Mutating an antibody Fv against an Alteromonadaceae LEA-2 protein

The target is the late embryogenesis abundant protein LEA-2 subgroup domain-containing protein from Alteromonadaceae.

Target sequence, possibly a single domain (residues written without a prefix): MFENVVKVINFVNWSLVVATTAVVMSSWQMWAQRKHNRVSVTPHLSEHTRTSVNNGVISLQFNIANNGIGPAFINSFTVLHNGKKVDKDTDVPQLVAGRSKVNILHSSTHWLAKGASLAVNEKLTLFSLDVGQGSKNLKQELEAAFDEYDLVIEYSNAYKEHFVFDTREV

Starting Fv (heavy chain H: and light chain L:, each numbered sequentially): VH: EVQLQQSGPELVKPGASVKVSCKASGYNFELYRVYWVKQNHGESLEWIAYIFPLTDNSFYNQKFQGKATVTLDKSSSTAFMHLNSLTSEDSAVYYCARANKREIFWGQGTLVTVSA VL: QAVVTQESALTTSPGETVTLTCRSSTGAVTTGRSVNWVQEKPDHLFSGLIGVGNNRNPGVPARFSGSLTGDKAVLTITGAQTEDEAIYFCALWYGTPIVFGGGTKLTVL

The predicted pose of the binder on its target:
């Protein structure tokens, strides 16, 4: 009789220990996951400009990439030309090409809007220009013209932590 | 020549508020962030907030959220910092700075003294 | 939270080369791109010295230079002068937050 009561009390005590341990471990796991998630969501935007010459075609691409460990959410996207704000959706490659006598083969322009995102390791081509080779200094002229432009991008992670990418600071 | 001219010293009572101004000259005010920095009695420096005229966005050190509010007036190229509910712990020298990773230009500082 | 550590005080003589160091509690100081050096002279007079890419603020003498050595940032004053007696802060960028070191008081005797 007393042994059965002790067995029931021990069973209840062990059940309470197991339940309490599960709650503590679950709370610890949720806390650790949240901490890991914050580290795992840190974005890092960088410039990745590519210039190449192939079969008489000069190709320039002005890219950005997210080399961080979490997605980047765009809050603002500003283009500067020699320190002056450029109007939204301006066709920068066309302006750059227009400064030289060039045969434009392809151009593209992609401005990021507020609310856009870049996944981890995603690269986006913002400005692209392909031209036929002309004068012997054309590549250098086009590179110099693109270098007159700067990007200022405000972005955040999923937890609304704030970051700024500013090519004037590189 | 980049210059940041701050308003003069303030002597205030506990519970009062103060507004520090920072007039910028010698550069395009819109293009650069203005930081606010507190220098404590032990000469330690602590960032408070910044404001970015290009985007009109401001960001705060979590420690100073609710204590400090930063604003700007683009037409006068002036940044402002408002400190509310002042206590003796807020007694310090406060600086504005045009700061980025390449260079920092400092204001002359504004002494705020909170005395009963 | 990040803690930025500097020597509390250093003493040098005119004409000598002196180095000041700056460390982060969160790991190695990565590149000069993430560090500014700042000078405080008497009466709370702050001046920027050196930023990323060893960029000297306007008017900063060439005797000031910045570098990275191992896991820390270093400010070097080659041929210290008596007017270099000041407190020197490093400022580390953690994204948009700036974290300042405690400052190094340099005495030139």
């Amino acid at each position: 009789m007393f042994e059965n009561v002790v067995k029931v009390i021990n069973f209840v005590n062990w059940s309470l220990v197991v339940a309490t341990t599960a709650v503590v471990m679950s709370s610890w796991q949720m806390w650790a996951q949240r901490k890991h998630n914050r580290v795992s969501v840190t974005p890092h935007l960088s410039e990745h400009t590519r210039t190449s010459v192939n079969n008489g075609v000069i190709s320039l691409q002005f890219n950005i990439a997210n080399n961080g460990i979490g997605p980047a959410f765009i809050n603002s996207f500003t283009v500067l030309h020699n320190g002056k704000k450029v109007d939204k959706d301006t066709d920068v490659p066309q302006l750059v090409a227009g400064r030289s006598k060039v045969n434009i083969l392809h151009s593209s322009t992609h401005w990021l809007a507020k609310g856009a995102s870049l996944a981890v390791n995603e690269k986006l081509t913002l400005f692209s220009l392909d031209v036929g080779q002309g004068s012997k200094n054309l590549k250098q002229e086009l590179e110099a013209a693109f270098d007159e432009y700067d990007l200022v991008i405000e972005y955040s992670n999923a937890y609304k932590e704030h970051f700024v990418f500013d090519t004037r600071e590189v | 020549e980049v210059q940041l001219q701050q308003s003069g010293p303030e002597l205030v009572k506990p519970g009062a508020s103060v507004k520090v101004s920072c007039k910028a000259s010698g550069y395009n005010f819109e293009l650069y962030r203005v930081y606010w920095v507190k220098q404590n009695h032990g000469e330690s420096l602590e960032w408070i907030a910044y404001i970015f005229p290009l985007t009109d966005n401001s960001f705060y050190n979590q420690k100073f959220q609710g204590k400090a509010t930063v604003t700007l007036d683009k037409s006068s190229s002036t940044a402002f910092m408002h400190l509310n509910s002042l206590t003796s712990e807020d007694s310090a020298v406060y600086y504005c700075a045009r700061a980025n990773k390449r260079e920092i230009f400092w204001g002359q500082g504004t002494l705020v003294t909170v005395s009963a | 939270q990040a803690v930025v550590t500097q020597e509390s005080a250093l003493t040098t003589s005119p004409g000598e080369t002196v180095t000041l160091t700056c460390r982060s509690s969160t790991g190695a100081v990565t590149t000069g791109r993430s560090v500014n050096w700042v000078q405080e002279k008497p009466d709370h007079l702050f001046s920027g010295l050196i930023g990323v890419g060893n960029n000297r603020n306007p008017g900063v003498p060439a005797r000031f230079s910045g570098s990275l050595t191992g896991d820390k940032a270093v400010l070097t004053i080659t041929g210290a002068q008596t007017e270099d007696e000041a407190i020197y802060f490093c400022a580390l960028w953690y994204g948009t937050p700036i974290v300042f070191g405690g400052g190094t008081k340099l005495t030139v005797l």

All structures and effects on binding are computed predictions, not measurements.

What does H:K101R/L:G32R/L:R33N do to the starting design? It comes out ahead in the prediction and becomes the current lead. H:K101 only grazes E169, whereas H:R101 rests against it and forms a salt bridge. L:G32 has no stable partner, but L:R32 reaches H44 and hydrogen-bonds to the N67 backbone. Neither L:R33 nor L:N33 holds a contact. Elsewhere, H:Y50 engages E154, H162 and V164, while a few packing contacts disappear. The reach and hydrogen-bond donors of the new arginines plausibly help, though the credit cannot be divided among the mutations.

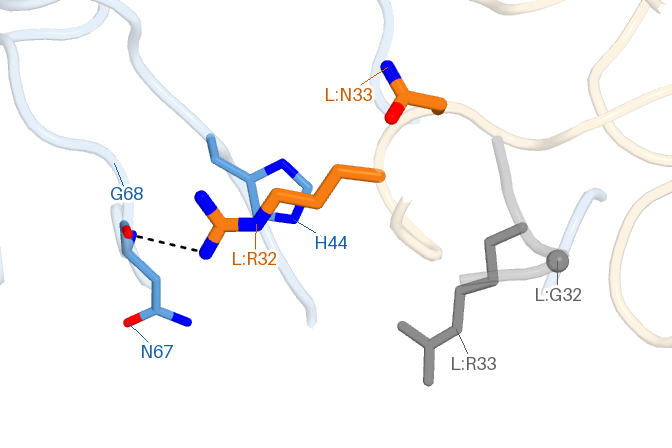
L:G32R/L:R33N near H44, N67 and G68, with the old binder overlaid on the new pose, old side chains gray, new ones orange and target residues blue. These views use one predicted model apiece and draw its polar contacts as dashes; the text goes by what most predictions agree on, which may be fewer bonds.

How does L:R32V/L:G95I compare with the current lead? It is predicted to be deleterious. Valine still touches H44, but its side chain cannot donate the hydrogen bond to N67. L:G95 skims H162 and F163, and the larger isoleucine finds no lasting contact. The salt bridge from H:R33 to D166 also goes, so lost polar interactions may outweigh the contacts H:L54 gains with K85 and V152.

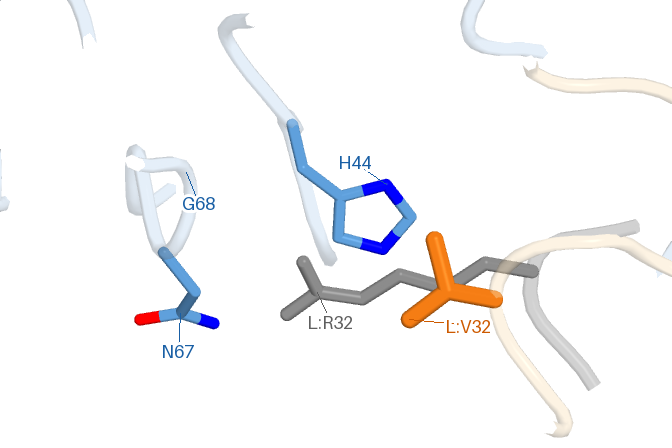
L:R32V beside target residues H44, N67 and G68.

What happens with H:L54I/L:R32P? This mutant falls far behind in the prediction. In the current lead, H:L54 lies against T78, and L:R32 engages H44 and N67. Isoleucine branches closer to the backbone, and proline removes the donors while constraining CDR-L1. Either could disturb the fit, but the mutant cannot be placed reliably on the target.

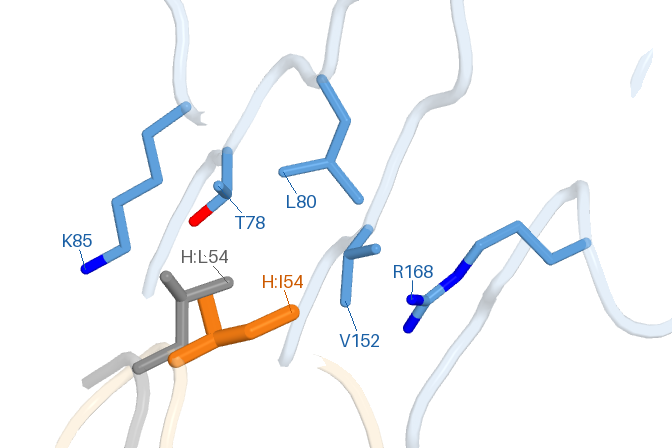
H:L54I with target residues T78, L80, K85 and V152.

Where does H:F52L/L:T96M land? It comes out behind in the prediction. H:F52 covers V152 and E154, while leucine meets E154 and H162. L:T96 hydrogen-bonds to both the backbone and the side chain of H162, and methionine exchanges those bonds for packing against F163 and V164. H:R33 also loses V164 and D166. The new nonpolar contacts seem a poor substitute for the threonine's bonds, although losing the ring may matter too.

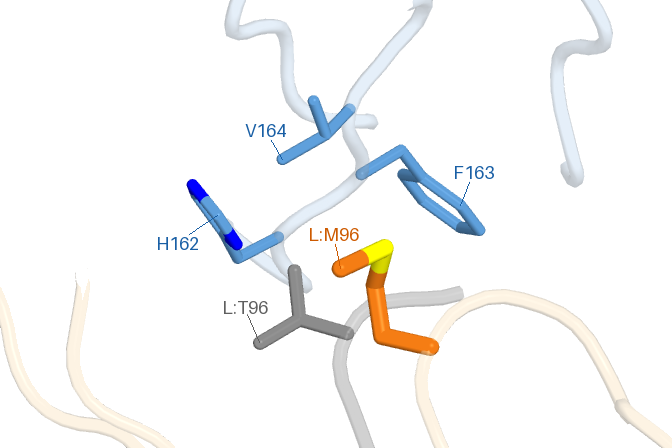
L:T96M alongside target residues H162, F163 and V164.

What is the effect of H:F52I/H:R101L? It is predicted to be strongly deleterious. The mutations remove the aromatic face over V152 and E154 and a positive charge paired with E169. Leucine is presumably ill suited to that acidic neighbor, but no trustworthy complex emerges to show which loss counts more.

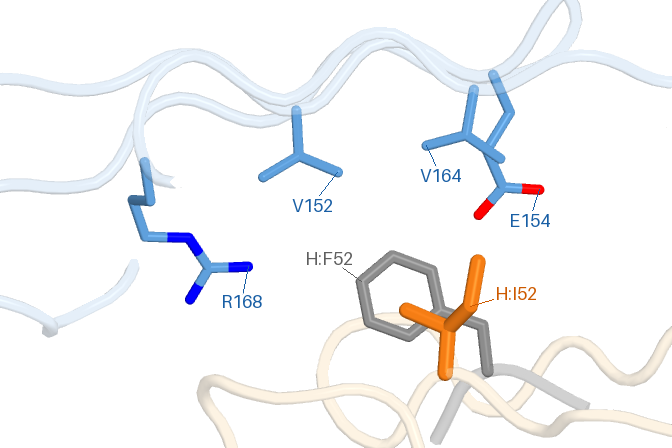
H:F52I among target residues V152, E154, V164 and R168.

How does H:R33K/L:R32Y fare? The prediction puts it far behind. H:R33 lies against V164 and forms salt bridges with D166 and E169, whereas lysine only brushes V164 and E169. Charge alone may be insufficient, since arginine's broad guanidinium group can span carboxylates more readily than a single amine. The mutant has other losses, however: L:Y32 keeps H44 without the N67 bond, and H:Y50 and H:F52 both let go of E154.

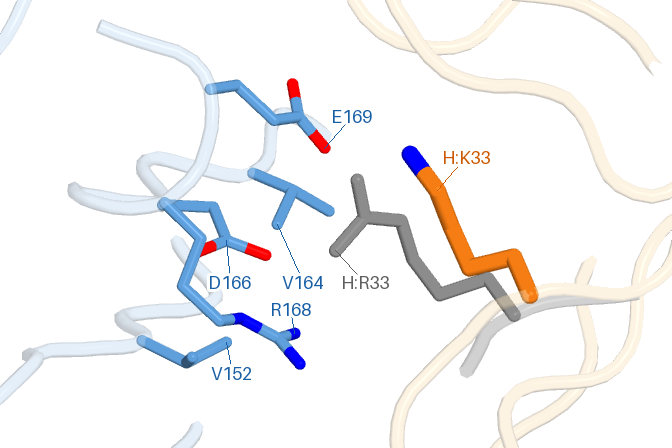
H:R33K with target residues V164, D166, R168 and E169.

What follows from H:L54F/H:R102M? The pair is predicted to be highly deleterious. A bulky ring replaces the leucine touching T78, and a neutral side chain replaces the arginine against E169. Crowding and weaker charge complementarity are both possible, but the mutant's placement is too uncertain to tell.

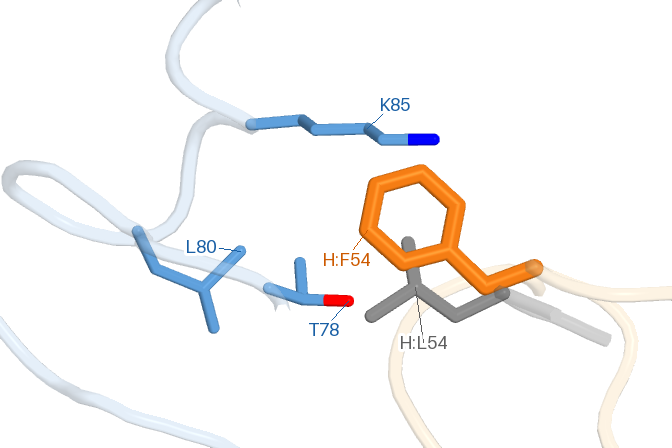
H:L54F overlaid on the earlier design's pose, near T78, L80 and K85.

How does H:L31Y/H:R33V/L:G95V turn out? It trails far behind in the prediction, with no dependable binding pose. In the current lead, H:L31 touches G83 and bonds through its backbone to R168, while L:G95 sits at the edge of H162 and F163. Both positions gain bulk. Valine also cannot reproduce the salt bridges of H:R33, a plausible cost that this triple mutant does not isolate.

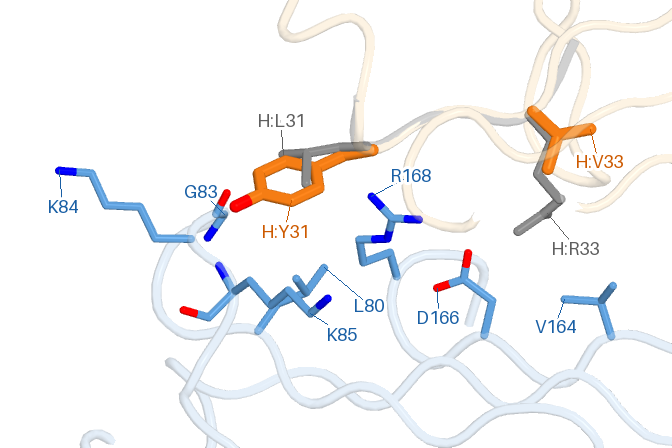
H:L31Y/H:R33V overlaid on the earlier design's pose, near G83, V164, D166 and R168.

What about H:R33N/L:T96W? A large deleterious effect is predicted. Asparagine lacks the length and charge with which H:R33 reaches D166 and E169, and tryptophan puts a large ring where a small threonine bonds to H162. Both sets of polar contacts are probably compromised, though the modelled complex is too uncertain to show new ones.

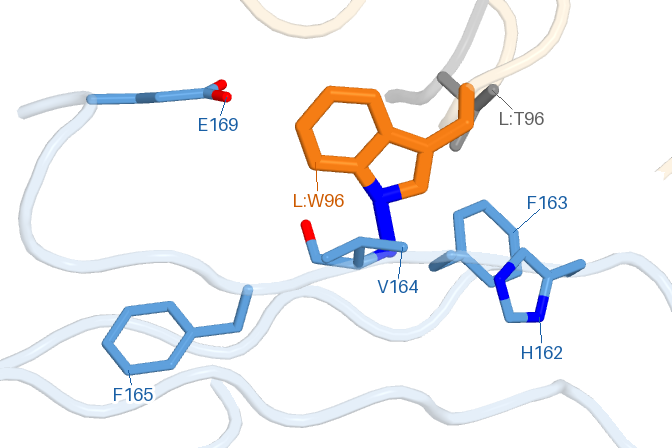
L:T96W near target residues H162, F163, V164 and F165.

What does H:Y32N/H:F59W change? It is predicted to be neutral, and the current lead stays. H:N32, like the tyrosine before it, only skirts R168. H:W59 preserves the packing against H162 and adds a hydrogen bond to it, while H:T55 loses touch with S76. There appears to be room for a larger ring here, but an extra bond need not bring a net gain.

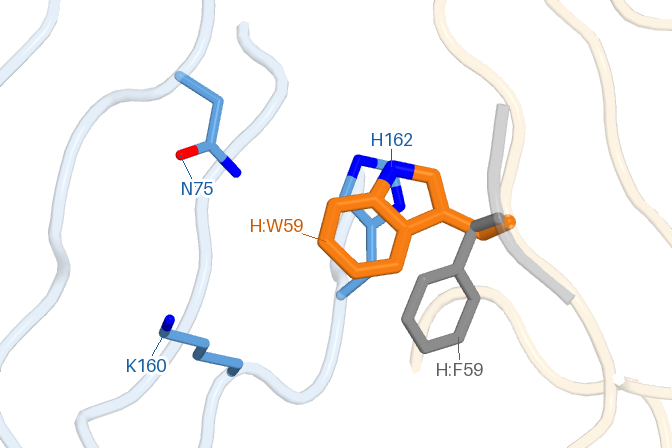
H:F59W with target residues N75, K160 and H162.

Where does H:L54V/H:T55I/H:R101H stand? It ends up far behind in the prediction. Valine shortens the side chain at T78, isoleucine removes the hydroxyl with which H:T55 can bond to E154, and the mostly uncharged histidine is a doubtful salt-bridge partner for E169. With no credible pose for the mutant, these remain inferences from the current lead.

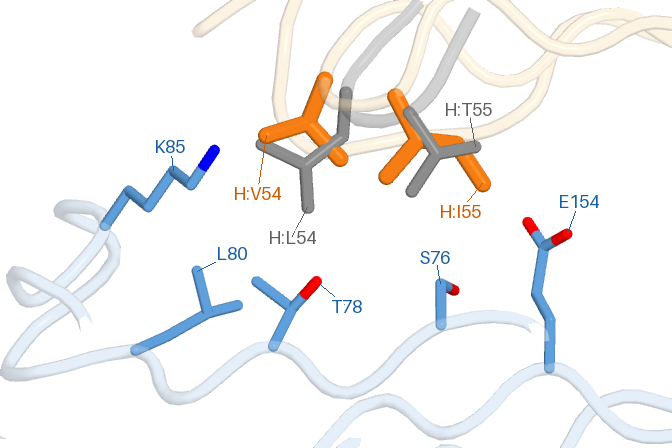
H:L54V/H:T55I beside target residues S76, T78, K85 and E154.

What comes of H:L31I/H:Y32F? These mutations are predicted to be strongly deleterious. The local contacts do not explain it: H:I31 keeps G83 and the backbone bond to R168 and adds L80, while H:F32 remains marginal to R168. Farther away, H:Y50 trades its hydrogen bond from E154 to H162 and loses V164, and H:F52 loses E154. Conservative changes in CDR-H1 may therefore shift how CDR-H2 sits.

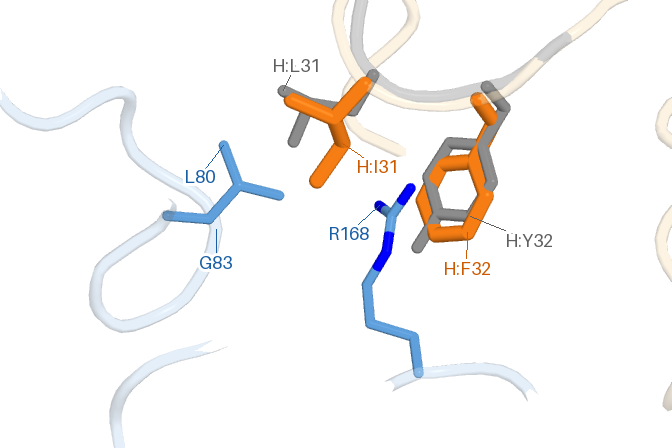
H:L31I/H:Y32F next to target residues L80, G83 and R168.

How does H:R33E/H:F52L/H:R102L compare? It comes out far behind in the prediction, and its position on the target is unresolved. Glutamate brings a negative charge to where H:R33 pairs with D166 and E169, so repulsion is a reasonable guess. The ring over V152 and E154 and another arginine next to E169 vanish at the same time.

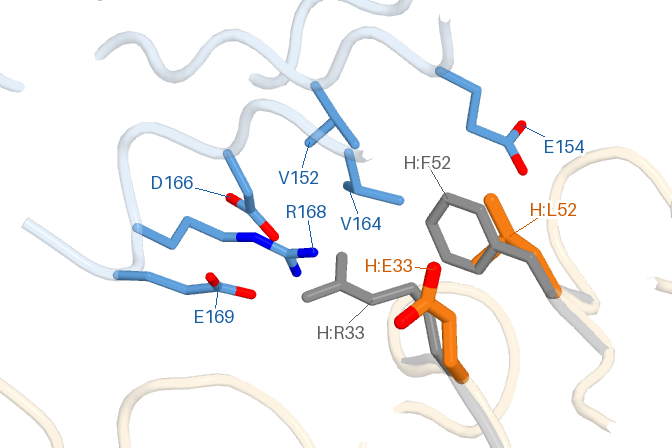
H:R33E/H:F52L overlaid on the earlier design's pose, near V152, E154, D166 and E169.

What is the result of H:S58T/H:F59Y? It is predicted to be beneficial, and both mutations pass into the current lead. Neither H:S58 nor H:T58 makes a persistent contact, and H:Y59 lies against H162 just as phenylalanine does. The contacts thus leave the gain unexplained. Threonine might steady the local backbone, or tyrosine might better suit a partly exposed site.

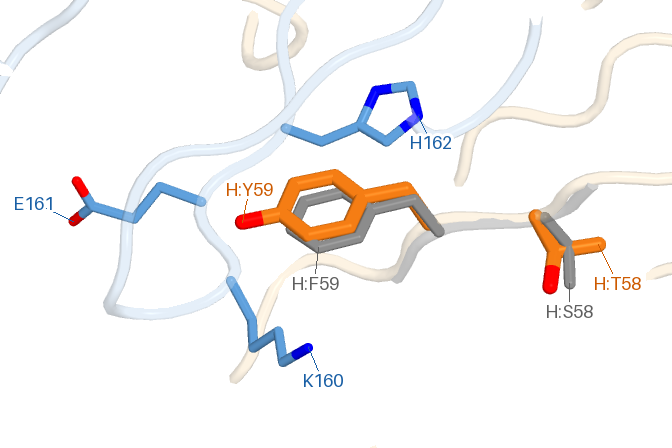
H:S58T/H:F59Y with target residues K160, E161 and H162.

How does H:R102N/L:R32W fare against the current lead? The prediction places it far behind. H:N102 stays against E169 and adds hydrogen bonds to the backbones of R168 and V170. L:W32 touches T42 as well as H44 but gives up the N67 bond. The added contacts apparently fail to make up for that bond, the loss of the positive charges, or both.

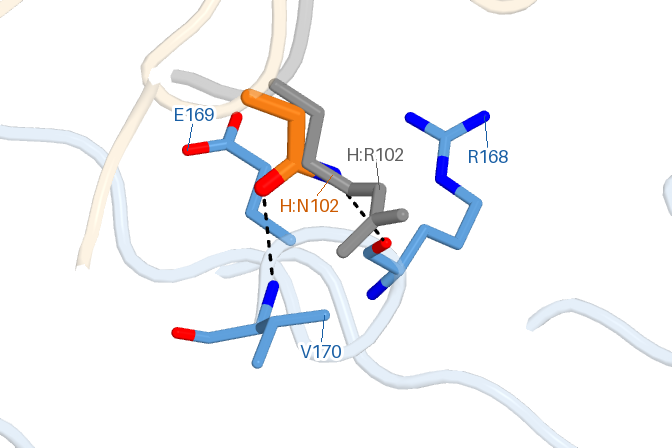
H:R102N beside target residues R168, E169 and V170.

What does H:F52Y/H:N57Y do? It is predicted to be severely deleterious. Both original residues contact E154, H:N57 with a hydrogen bond, and neither tyrosine does. H:Y52 keeps V152 and bonds to R168, while H:Y57 turns to H162, which loses a hydrogen bond from L:T96. This suggests that new bonds elsewhere do not replace a close fit around E154.

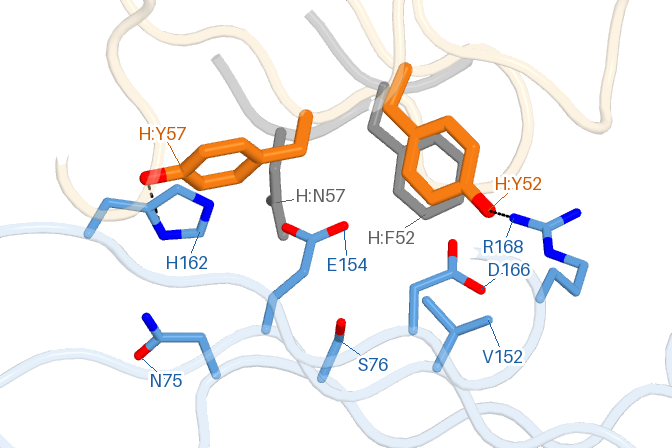
H:F52Y/H:N57Y among target residues V152, E154, H162 and R168.

The best design overall carries H:S58T/H:F59Y/H:K101R/L:G32R/L:R33N. It comes out far ahead of the starting Fv in the prediction, with a confidently modelled interface.

Its sequence is: VH: EVQLQQSGPELVKPGASVKVSCKASGYNFELYRVYWVKQNHGESLEWIAYIFPLTDNTYYNQKFQGKATVTLDKSSSTAFMHLNSLTSEDSAVYYCARANRREIFWGQGTLVTVSA VL: QAVVTQESALTTSPGETVTLTCRSSTGAVTTRNSVNWVQEKPDHLFSGLIGVGNNRNPGVPARFSGSLTGDKAVLTITGAQTEDEAIYFCALWYGTPIVFGGGTKLTVL

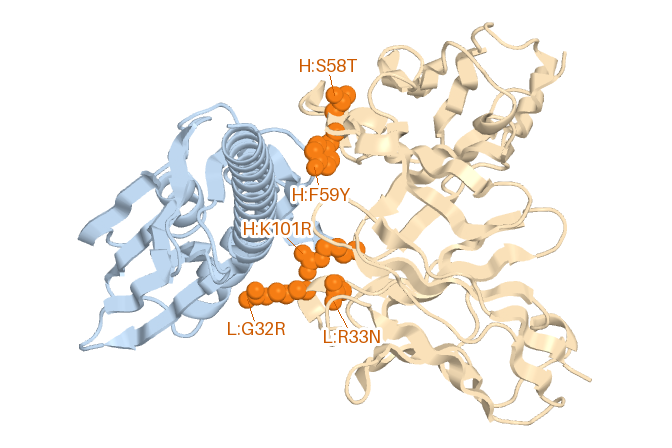
The whole final complex, with the target pale blue, the binder pale orange and the side chains that differ from the start as orange spheres.

Against this target, the predictions favor arginines facing the acidic residues near the C-terminus: H:R33 bridging D166 and E169, H:R101 pairing with E169, and H:R102 lying alongside. Around E154 they favor hydrogen-bond donors at H:Y50, H:T55 and H:N57, with phenylalanine at H:52 over V152 and leucine at H:54 against T78. H162 is suited by a small, hydrogen-bonding threonine at L:96 and an aromatic ring at H:59, where tyrosine together with H:T58 does best. Arginine at L:32 combines packing against H44 with a bond to the N67 backbone, which valine, tyrosine and tryptophan do not reproduce.

The predictions disfavor mutants that replace these arginines, exchange the small polar contacts for bulky or nonpolar side chains, or alter H:L31, H:F52 or H:L54, even conservatively. Because every mutant combines mutations, these preferences are inferred rather than isolated. Taken together, they favor preserving the polar interactions at E154, H162, D166 and E169 over simply adding contacts.